# Tuning a minibinder against Ribonuclease P

The target is Ribonuclease P from Mucorineae, possibly a single domain of it.

Target sequence: MKIPGIATERLSSIFSKQTRLMQSTDAFNVKAIYNETKDLNRVAIITGKKKIGKSAVHRNRADRRIKSALQMVYPNLKMKGYDFLFFSKPPVITIPWITLVDQVKGSMAILEKKAAKRK

Starting binder: DELEDLINELRFDFEHAEEIFEGSPDKKKEIARFIIRLILKVLSNSGYSKSQKKIANDLLAYLEKKLGKDIVKELAQ

Predicted structure:
């Protein structure tokens, strides 16, 4: 199952909203924001040159690893209508695959719990 | 507490704005201005405790370190 991306022009409006739906892990930070569809989840993976470096190979690996880990976790996610922003950290390139999947799973579970409390 | 959670979110937002808006200094300033004005509203509100105001002051000091005091003063207007 493929999770849609977030339109570039929407990224600027995301920081105008305070949702408290954020988590930090060794491999990434993530923030969730309720979107206009109220049904579809969307994702953006931000891999900054200052944190990850100028190597496109390294940045592409970071993007692929987070996207693939999220695809593994996504079928069990009960949240709907959220835009998720993932911010890569250098360990995302090198940590074991199962560790990355566990970090995505854990962070999504916490965001889901926080989102339920806010309704 | 609710204010601490908000301040932590604003710090998170500022730290990640550069990653999204590389090459867009006006957008970074826009985000910083919003944060600074919110901090100042907290600091001027007698309904917040000294410890809550310390949390807001710590974020303001962080922004001054990152942007320079002159820029923070400019954005506070």
């Amino acid at each position: 199952m493929k999770i849609p991306g977030i339109a570039t022009e929407r990224l600027s409006s995301i920081f105008s909203k305070q949702t408290r739906l954020m988590q930090s892990t060794d491999a990434f930070n993530v923030k969730a924001i309720y979107n206009e569809t109220k049904d579809l989840n969307r994702v953006a993976i931000i891999t900054g040159k200052k944190k990850i470096g100028k190597s496109a190979v390294h940045r592409n690996r970071a993007d692929r690893r987070i996207k693939s880990a999220l695809q593994m976790v996504y079928p069990n996610l009960k949240m709907k209508g959220y835009d998720f922003l993932f911010f890569s950290k250098p360990p995302v390139i090198t940590i074991p695959w199962i560790t990355l999947v566990d970090q995505v799973k854990g962070s999504m579970a916490i965001l889901e719990k926080k989102a339920a409390k806010r309704k | 507490d609710e204010l601490e959670d908000l301040i932590n979110e604003l710090r998170f937002d500022f730290e990640h704005a550069e990653e999204i808006f590389e090459g867009s200094p006006d957008k970074k300033k826009e985000i910083a201005r919003f944060i600074i004005r919110l901090i100042l509203k907290v600091l001027s509100n007698s309904g917040y405790s000294k410890s809550q105001k310390k949390i807001a002051n710590d974020l303001l000091a962080y922004l001054e370190k990152k942007l320079g005091k002159d820029i923070v003063k400019e954005l506070a207007q």

Every structure and binding outcome here is a computational prediction, not a measurement.

## The face of the binder's first helix

Would threonine in place of Leu6 and aspartate in place of Glu19 hurt the binder's grip on the target?

Result: No, predicted binding holds about steady. Thr6 trades leucine's packing against target Gln18 and Arg20 for a hydrogen bond to Arg20. The shorter Asp19 keeps the salt bridge to target Lys51 and also meets Gly48. The starting design remains the baseline, the best so far, on which each trial builds.

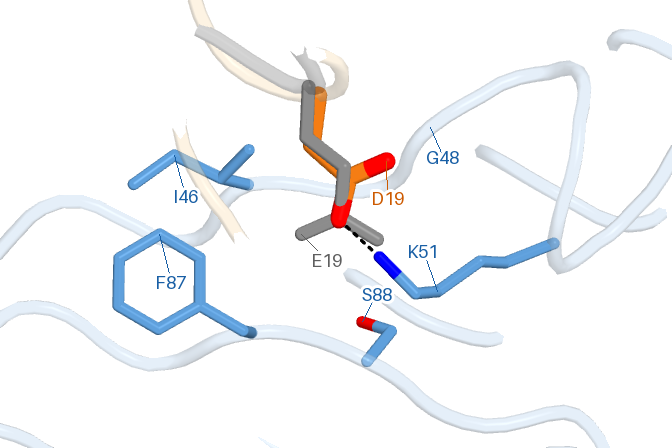
Aspartate (orange) in place of Glu19 (gray), with target Gly48, Lys51 and Phe87 in blue. Each close-up shows one of several predicted models, with close polar atoms joined by dashes; the description keeps to bonds found in a majority of the models.

Can you tell me if valine in place of both Leu10 and Ile20 compromises binding?

Result: It doesn't; modelled binding is about the same. Val10 only grazes target Gln18, while Val20 loses target Ile46 but keeps Leu11, Phe15 and Phe87. The remaining hydrophobic contact apparently suffices, but the baseline stays.

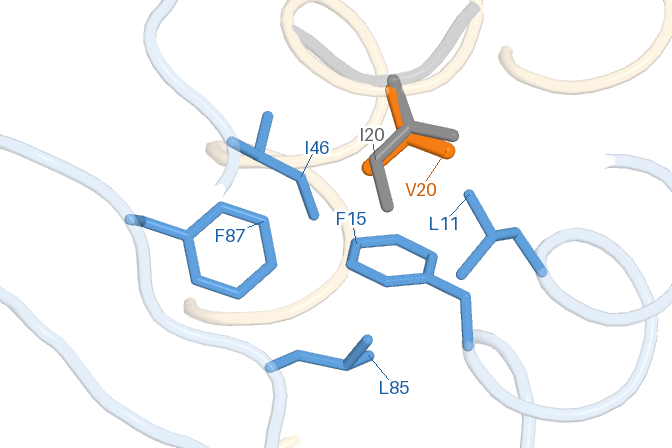
Valine in place of Ile20, with target Leu11, Phe15, Ile46 and Phe87.

If I introduce aspartate in place of both Glu2 and His16, and alanine in place of Phe21, does binding go down?

Result: Yes, predicted binding drops sharply, leaving no reliable bound structure. In the baseline, Glu2 hardly reaches the target, His16 hydrogen-bonds to target Asn29 and rests on Phe87, and Phe21 covers target Ser12 and Phe15. Losing either ring could be responsible.

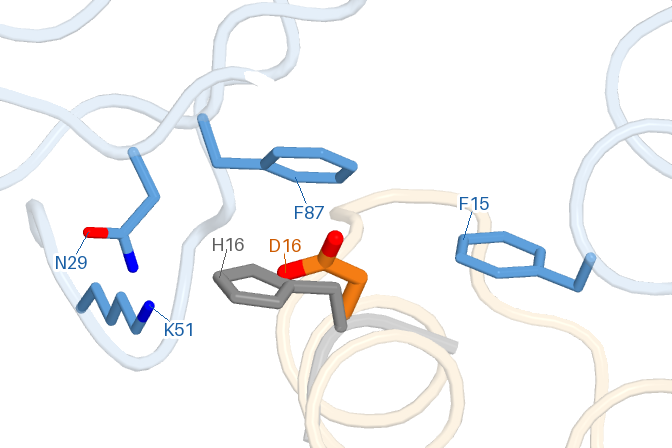
An overlay of aspartate in place of His16, with target Asn29 and Phe87.

Would tryptophan in place of Glu19 and methionine in place of Phe21 hurt the grip?

Result: Yes, computed binding is far weaker, and the binder's placement is uncertain. Tryptophan cannot form the salt bridge to target Lys51, and methionine offers target Phe15 no aromatic ring. Either might matter.

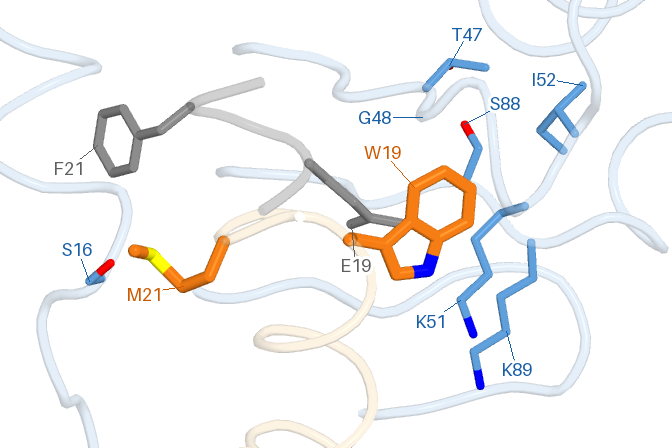
Tryptophan in place of Glu19 and methionine in place of Phe21, with target Ser16, Gly48 and Lys51.

## Around target Lys31 and Phe15

Do methionine in place of Glu9 and glutamate in place of Asp13 compromise binding?

Result: Yes, predicted binding is weaker, with no dependable pose. Baseline Glu9 forms salt bridges with target Arg20 and Lys31 and hydrogen-bonds to the backbone of Thr19 and Arg20. Methionine cannot reproduce that network, though lengthening Asp13 might also disturb its own bridge to target Lys31.

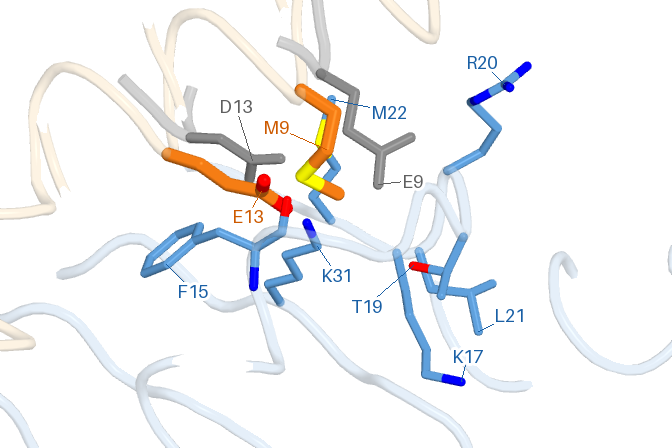
An overlay of methionine in place of Glu9 and glutamate in place of Asp13, with target Arg20 and Lys31.

So if I introduce serine in place of Glu9 and asparagine in place of His16, does binding go down?

Result: Yes, it drops in the model, and no clear complex emerges. Asparagine could still hydrogen-bond to target Asn29, so suspicion falls on serine, which lacks Glu9's reach and charge.

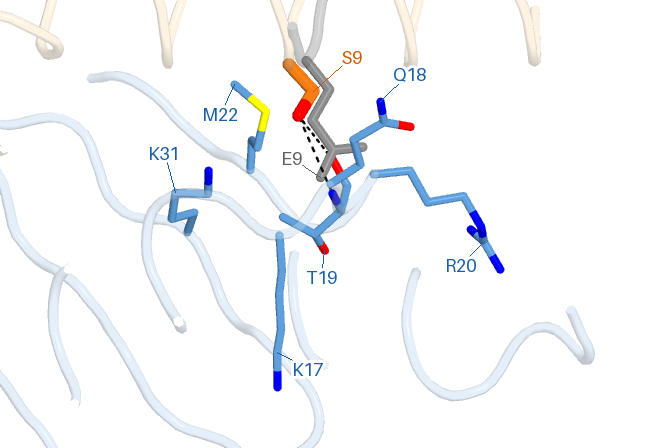
Serine in place of Glu9, with target Thr19, Arg20 and Lys31.

Would serine in place of Asp13 and phenylalanine in place of Leu59 loosen the binder's hold?

Result: Yes, expected binding weakens greatly, without a trustworthy pose. Leu59, in the third helix, has no stable target contact, so losing Asp13's salt bridge to target Lys31 seems the likelier cause.

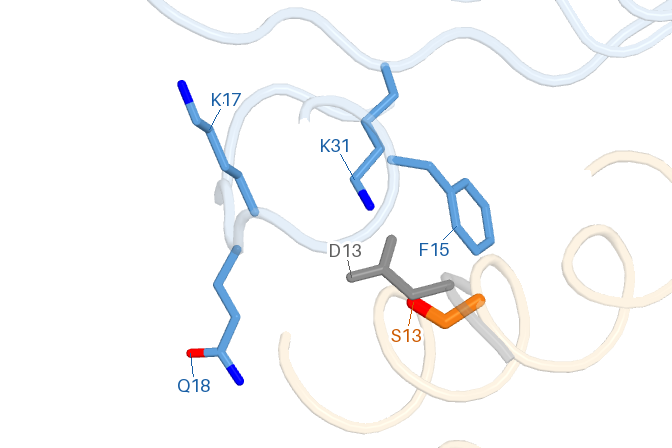
Serine in place of Asp13, with target Phe15 and Lys31.

Can you tell me if arginine in place of Phe21 and methionine in place of Lys27 compromise binding?

Result: Yes, predicted binding is severely compromised, and the new contacts are uncertain. Loop residue Lys27 only brushes target Ser12. Arginine puts a charge where Phe21 meets the target's hydrophobic Phe15, probably a poor match.

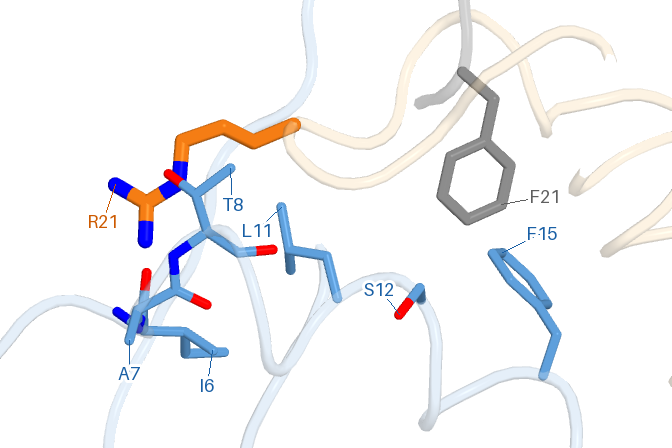
An overlay of arginine in place of Phe21, with target Leu11, Ser12 and Phe15.

With tryptophan in place of His16 and serine in place of Phe21, does binding go down?

Result: Yes, computed binding drops, with no convincing pose. Tryptophan may crowd target Asn29 and Phe87, while serine offers target Phe15 little surface. Every trial replacing Phe21 fares worse, though none changes it alone.

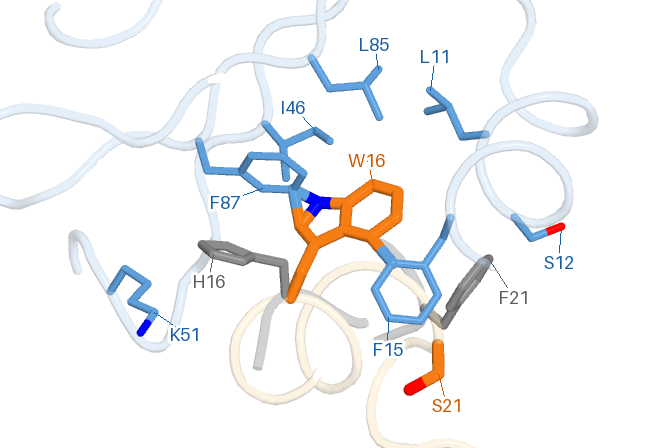
Tryptophan in place of His16 and serine in place of Phe21, with target Phe15 and Phe87.

## Target Phe87 and the nearby lysines

Would asparagine in place of His16 and aspartate in place of Glu19 hurt the grip?

Result: No, they are predicted to improve it, and both enter the baseline. Asn16 preserves histidine's contacts with target Asn29 and Phe87. Asp19 keeps the bridge to target Lys51 and gains Phe87, which binder Phe12 releases. Binder Glu22 now meets target Gly48 and Lys49 and hydrogen-bonds to the Lys50 backbone. Together, the smaller side chains may let the helix settle closer.

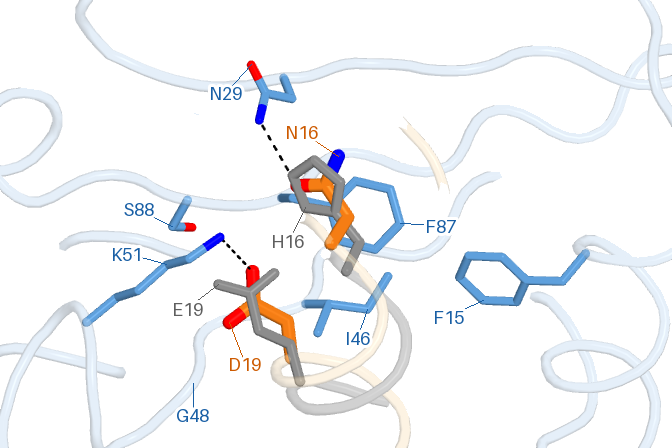
Asparagine in place of His16 and aspartate in place of Glu19, with target Asn29, Lys51 and Phe87.

Do aspartate in place of Glu18 and alanine in place of Gly23 compromise binding?

Result: Yes, modelled binding is much weaker, with no reliable placement. Baseline Glu18 forms a salt bridge with target Lys50, and Gly23 has no lasting contact. Both replacements are modest, and the contacts don't explain so large a loss.

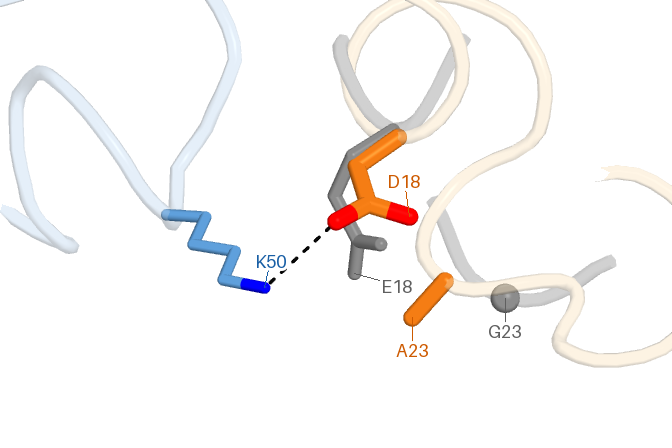
Aspartate in place of Glu18 and alanine in place of Gly23, with target Lys50.

## The target loop around Gln18

If I introduce phenylalanine in place of both Glu9 and Ile31, does binding go down?

Result: Yes, predicted binding falls steeply, leaving the pose unresolved. Phe9 cannot supply glutamate's salt bridges or its hydrogen bonds to the target loop. A ring at binder position 31 might also crowd target Phe15.

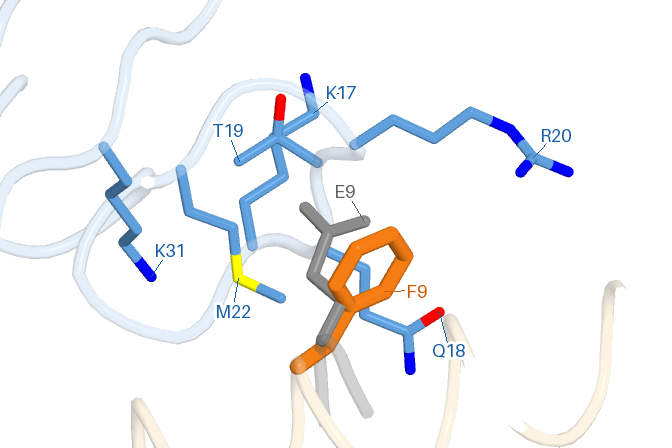
Phenylalanine in place of Glu9, with target Thr19, Arg20 and Lys31.

Would isoleucine in place of both Leu6 and Leu10 hurt the grip?

Result: Yes, computed binding weakens greatly, and no credible complex emerges. Both leucines lie against target Gln18, and Leu6 also meets Arg20. Since threonine and valine, likewise branched near the backbone, are tolerated here in separate trials, the cause is unclear.

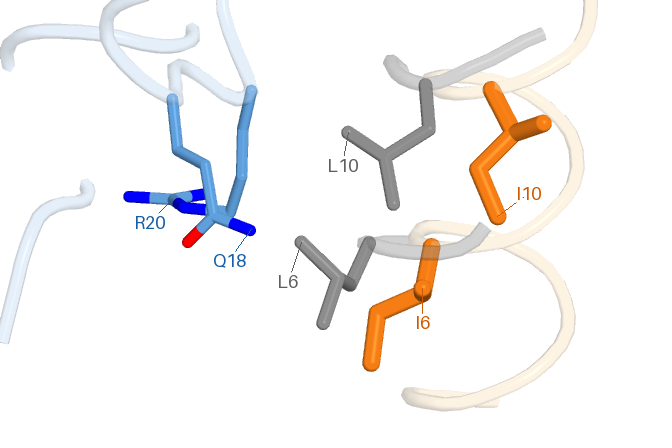
Isoleucine in place of Leu6 and Leu10, with target Gln18 and Arg20.

## The target's hydrophobic surface and its rim

Can you tell me if alanine in place of both Gly23 and Lys73 compromises binding?

Result: It doesn't; predicted binding strengthens greatly, and both replacements join the baseline. Ala23 skims target Thr8, Leu11 and Ile46, while position 73 still lacks a stable contact. Binder Phe12 gains target Val30 and Phe87, and binder Glu15 hydrogen-bonds to target Asn29. Meanwhile, binder Leu6 loses its packing and Glu9 its bond to the target's Arg20 backbone. Alanine may steady the helix, but Ala23 also appears in an earlier losing pair, so its share is uncertain.

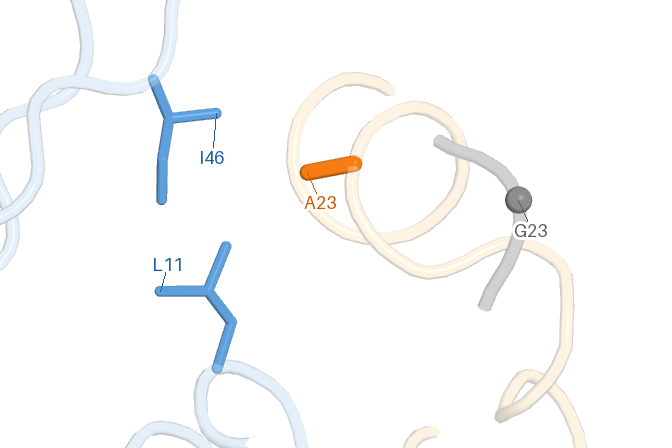
An overlay of alanine in place of Gly23, with target Leu11 and Ile46.

So if I introduce isoleucine in place of Phe12 and arginine in place of Lys27, does binding go down?

Result: Yes, expected binding plunges, with no dependable pose. Baseline Phe12 spans target Met22, Asn29, Val30, Lys31 and Phe87, a surface isoleucine probably cannot cover. Arginine keeps Lys27's charge beside target Ser12, but may contribute too.

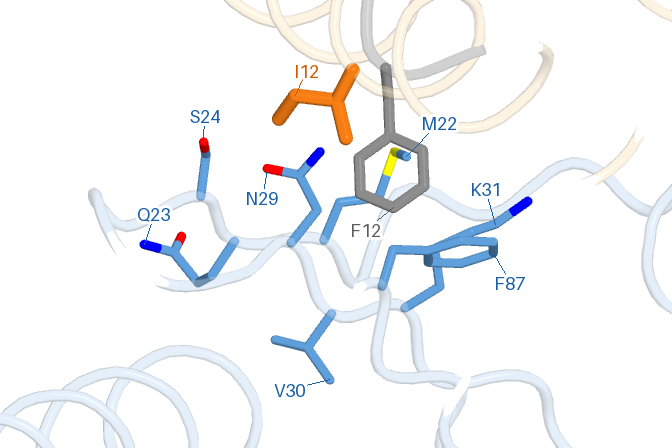
Isoleucine in place of Phe12, with target Met22, Asn29, Lys31 and Phe87.

Would aspartate in place of Glu18, valine in place of Ser24 and phenylalanine in place of Leu59 hurt the grip?

Result: No, modelled binding improves, and all three enter the baseline. Asp18 keeps the bridge to target Lys50, Val24 rests on target Leu11 where serine only grazes it, and Phe59 makes no stable target contact. Binder Asp13 regains target Phe15, while binder Glu22 loses its bond to the target's Lys50 backbone. Valine's hydrophobic contact plausibly helps, though it is not tested alone.

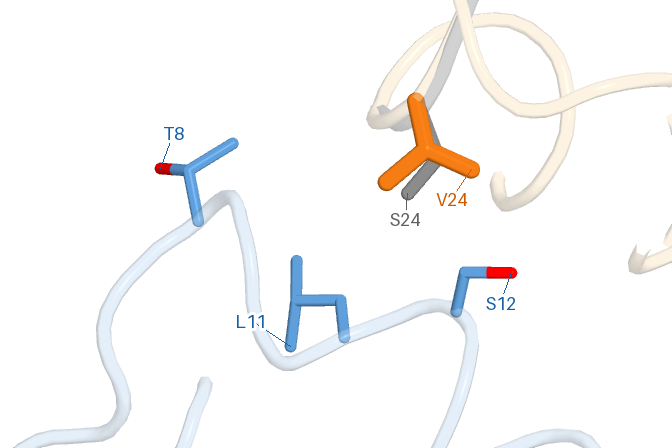
Valine in place of Ser24, with target Thr8, Leu11 and Ser12.

Do isoleucine in place of Glu9, glutamine in place of Asp19 and threonine in place of Ile35 compromise binding?

Result: Yes, predicted binding is weaker. Ile9 retains the packing but loses the bridge to target Lys31 and the hydrogen bond to Thr19. Gln19 trades its bridge to target Lys51 for hydrogen bonds to the Ile46 and Ser88 backbone. Binder Asp13, Phe34 and position 35 lose touch with target Phe15, though binder Ala23 gains it. The new contacts apparently cannot offset the losses.

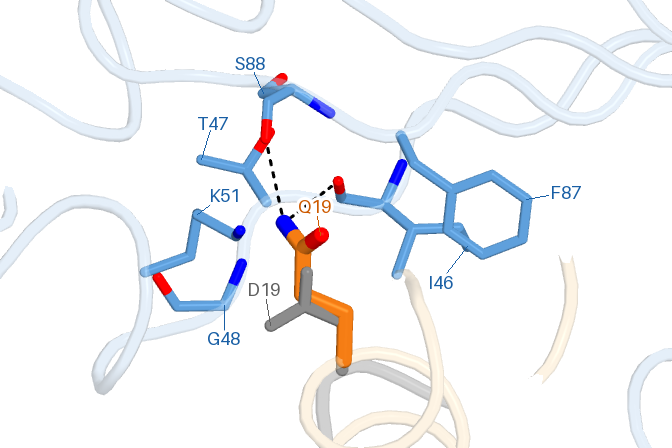
Glutamine in place of Asp19, with target Ile46, Lys51 and Ser88.

If I introduce lysine in place of Asp13 and methionine in place of Ile35, does binding go down?

Result: Yes, computed binding drops sharply. Lys13 hydrogen-bonds to the target's Ser16 backbone but loses the bridge to Lys31, which it may repel. Met35 makes no lasting contact, and binder Phe34 loses target Phe15, Lys17 and Gln18.

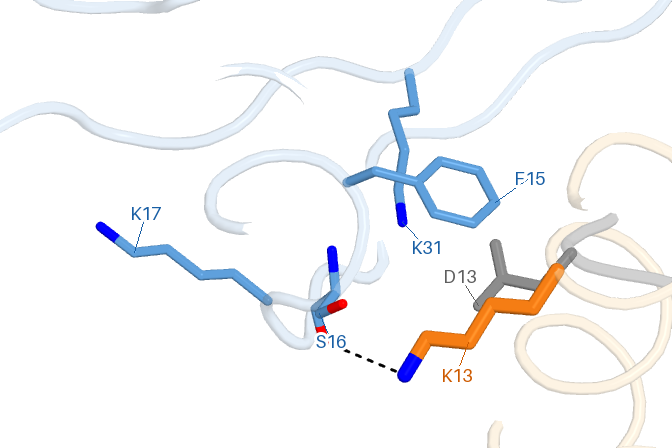
Lysine in place of Asp13, with target Phe15, Ser16 and Lys31.

## The whole interface

The best design, predicted to bind far better than the start, carries Asn16, Asp18, Asp19, Ala23, Val24, Phe59 and Ala73.

Final binder: DELEDLINELRFDFENADDIFEAVPDKKKEIARFIIRLILKVLSNSGYSKSQKKIANDFLAYLEKKLGKDIVAELAQ

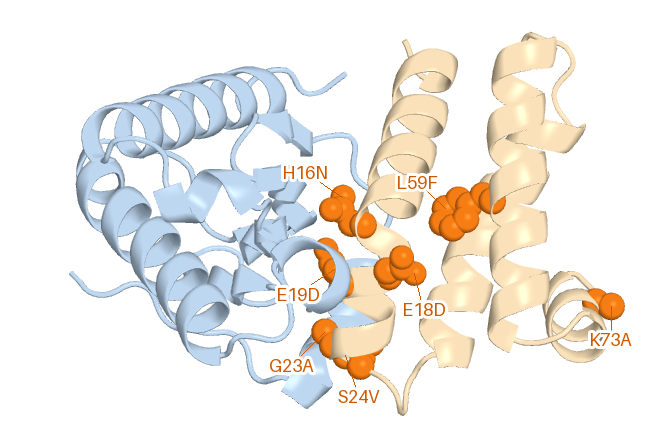
The final complex, with the target pale blue, the binder pale orange and the replaced side chains as orange spheres.

The predictions favor a first helix that presents acids to the target's lysines: Glu9 and Asp13 to Lys31, Asp18 to Lys50, and Asp19 to Lys51. They also favor aromatic Phe12 across the target's strands, and a compact hydrogen-bonding residue at position 16 beside target Asn29. Small nonpolar residues at binder positions 23 and 24 appear to suit target Leu11, while binder Ile20, Ile31 and Phe34 cover target Phe15.

Because the replacements come in groups, these preferences remain inferences. The predictions argue against removing the charge of binder Glu9, Asp13 or Asp19, pairing isoleucines at positions 6 and 10, or giving up the ring of Phe12 or Phe21, even though Phe21 is not among the final design's target contacts.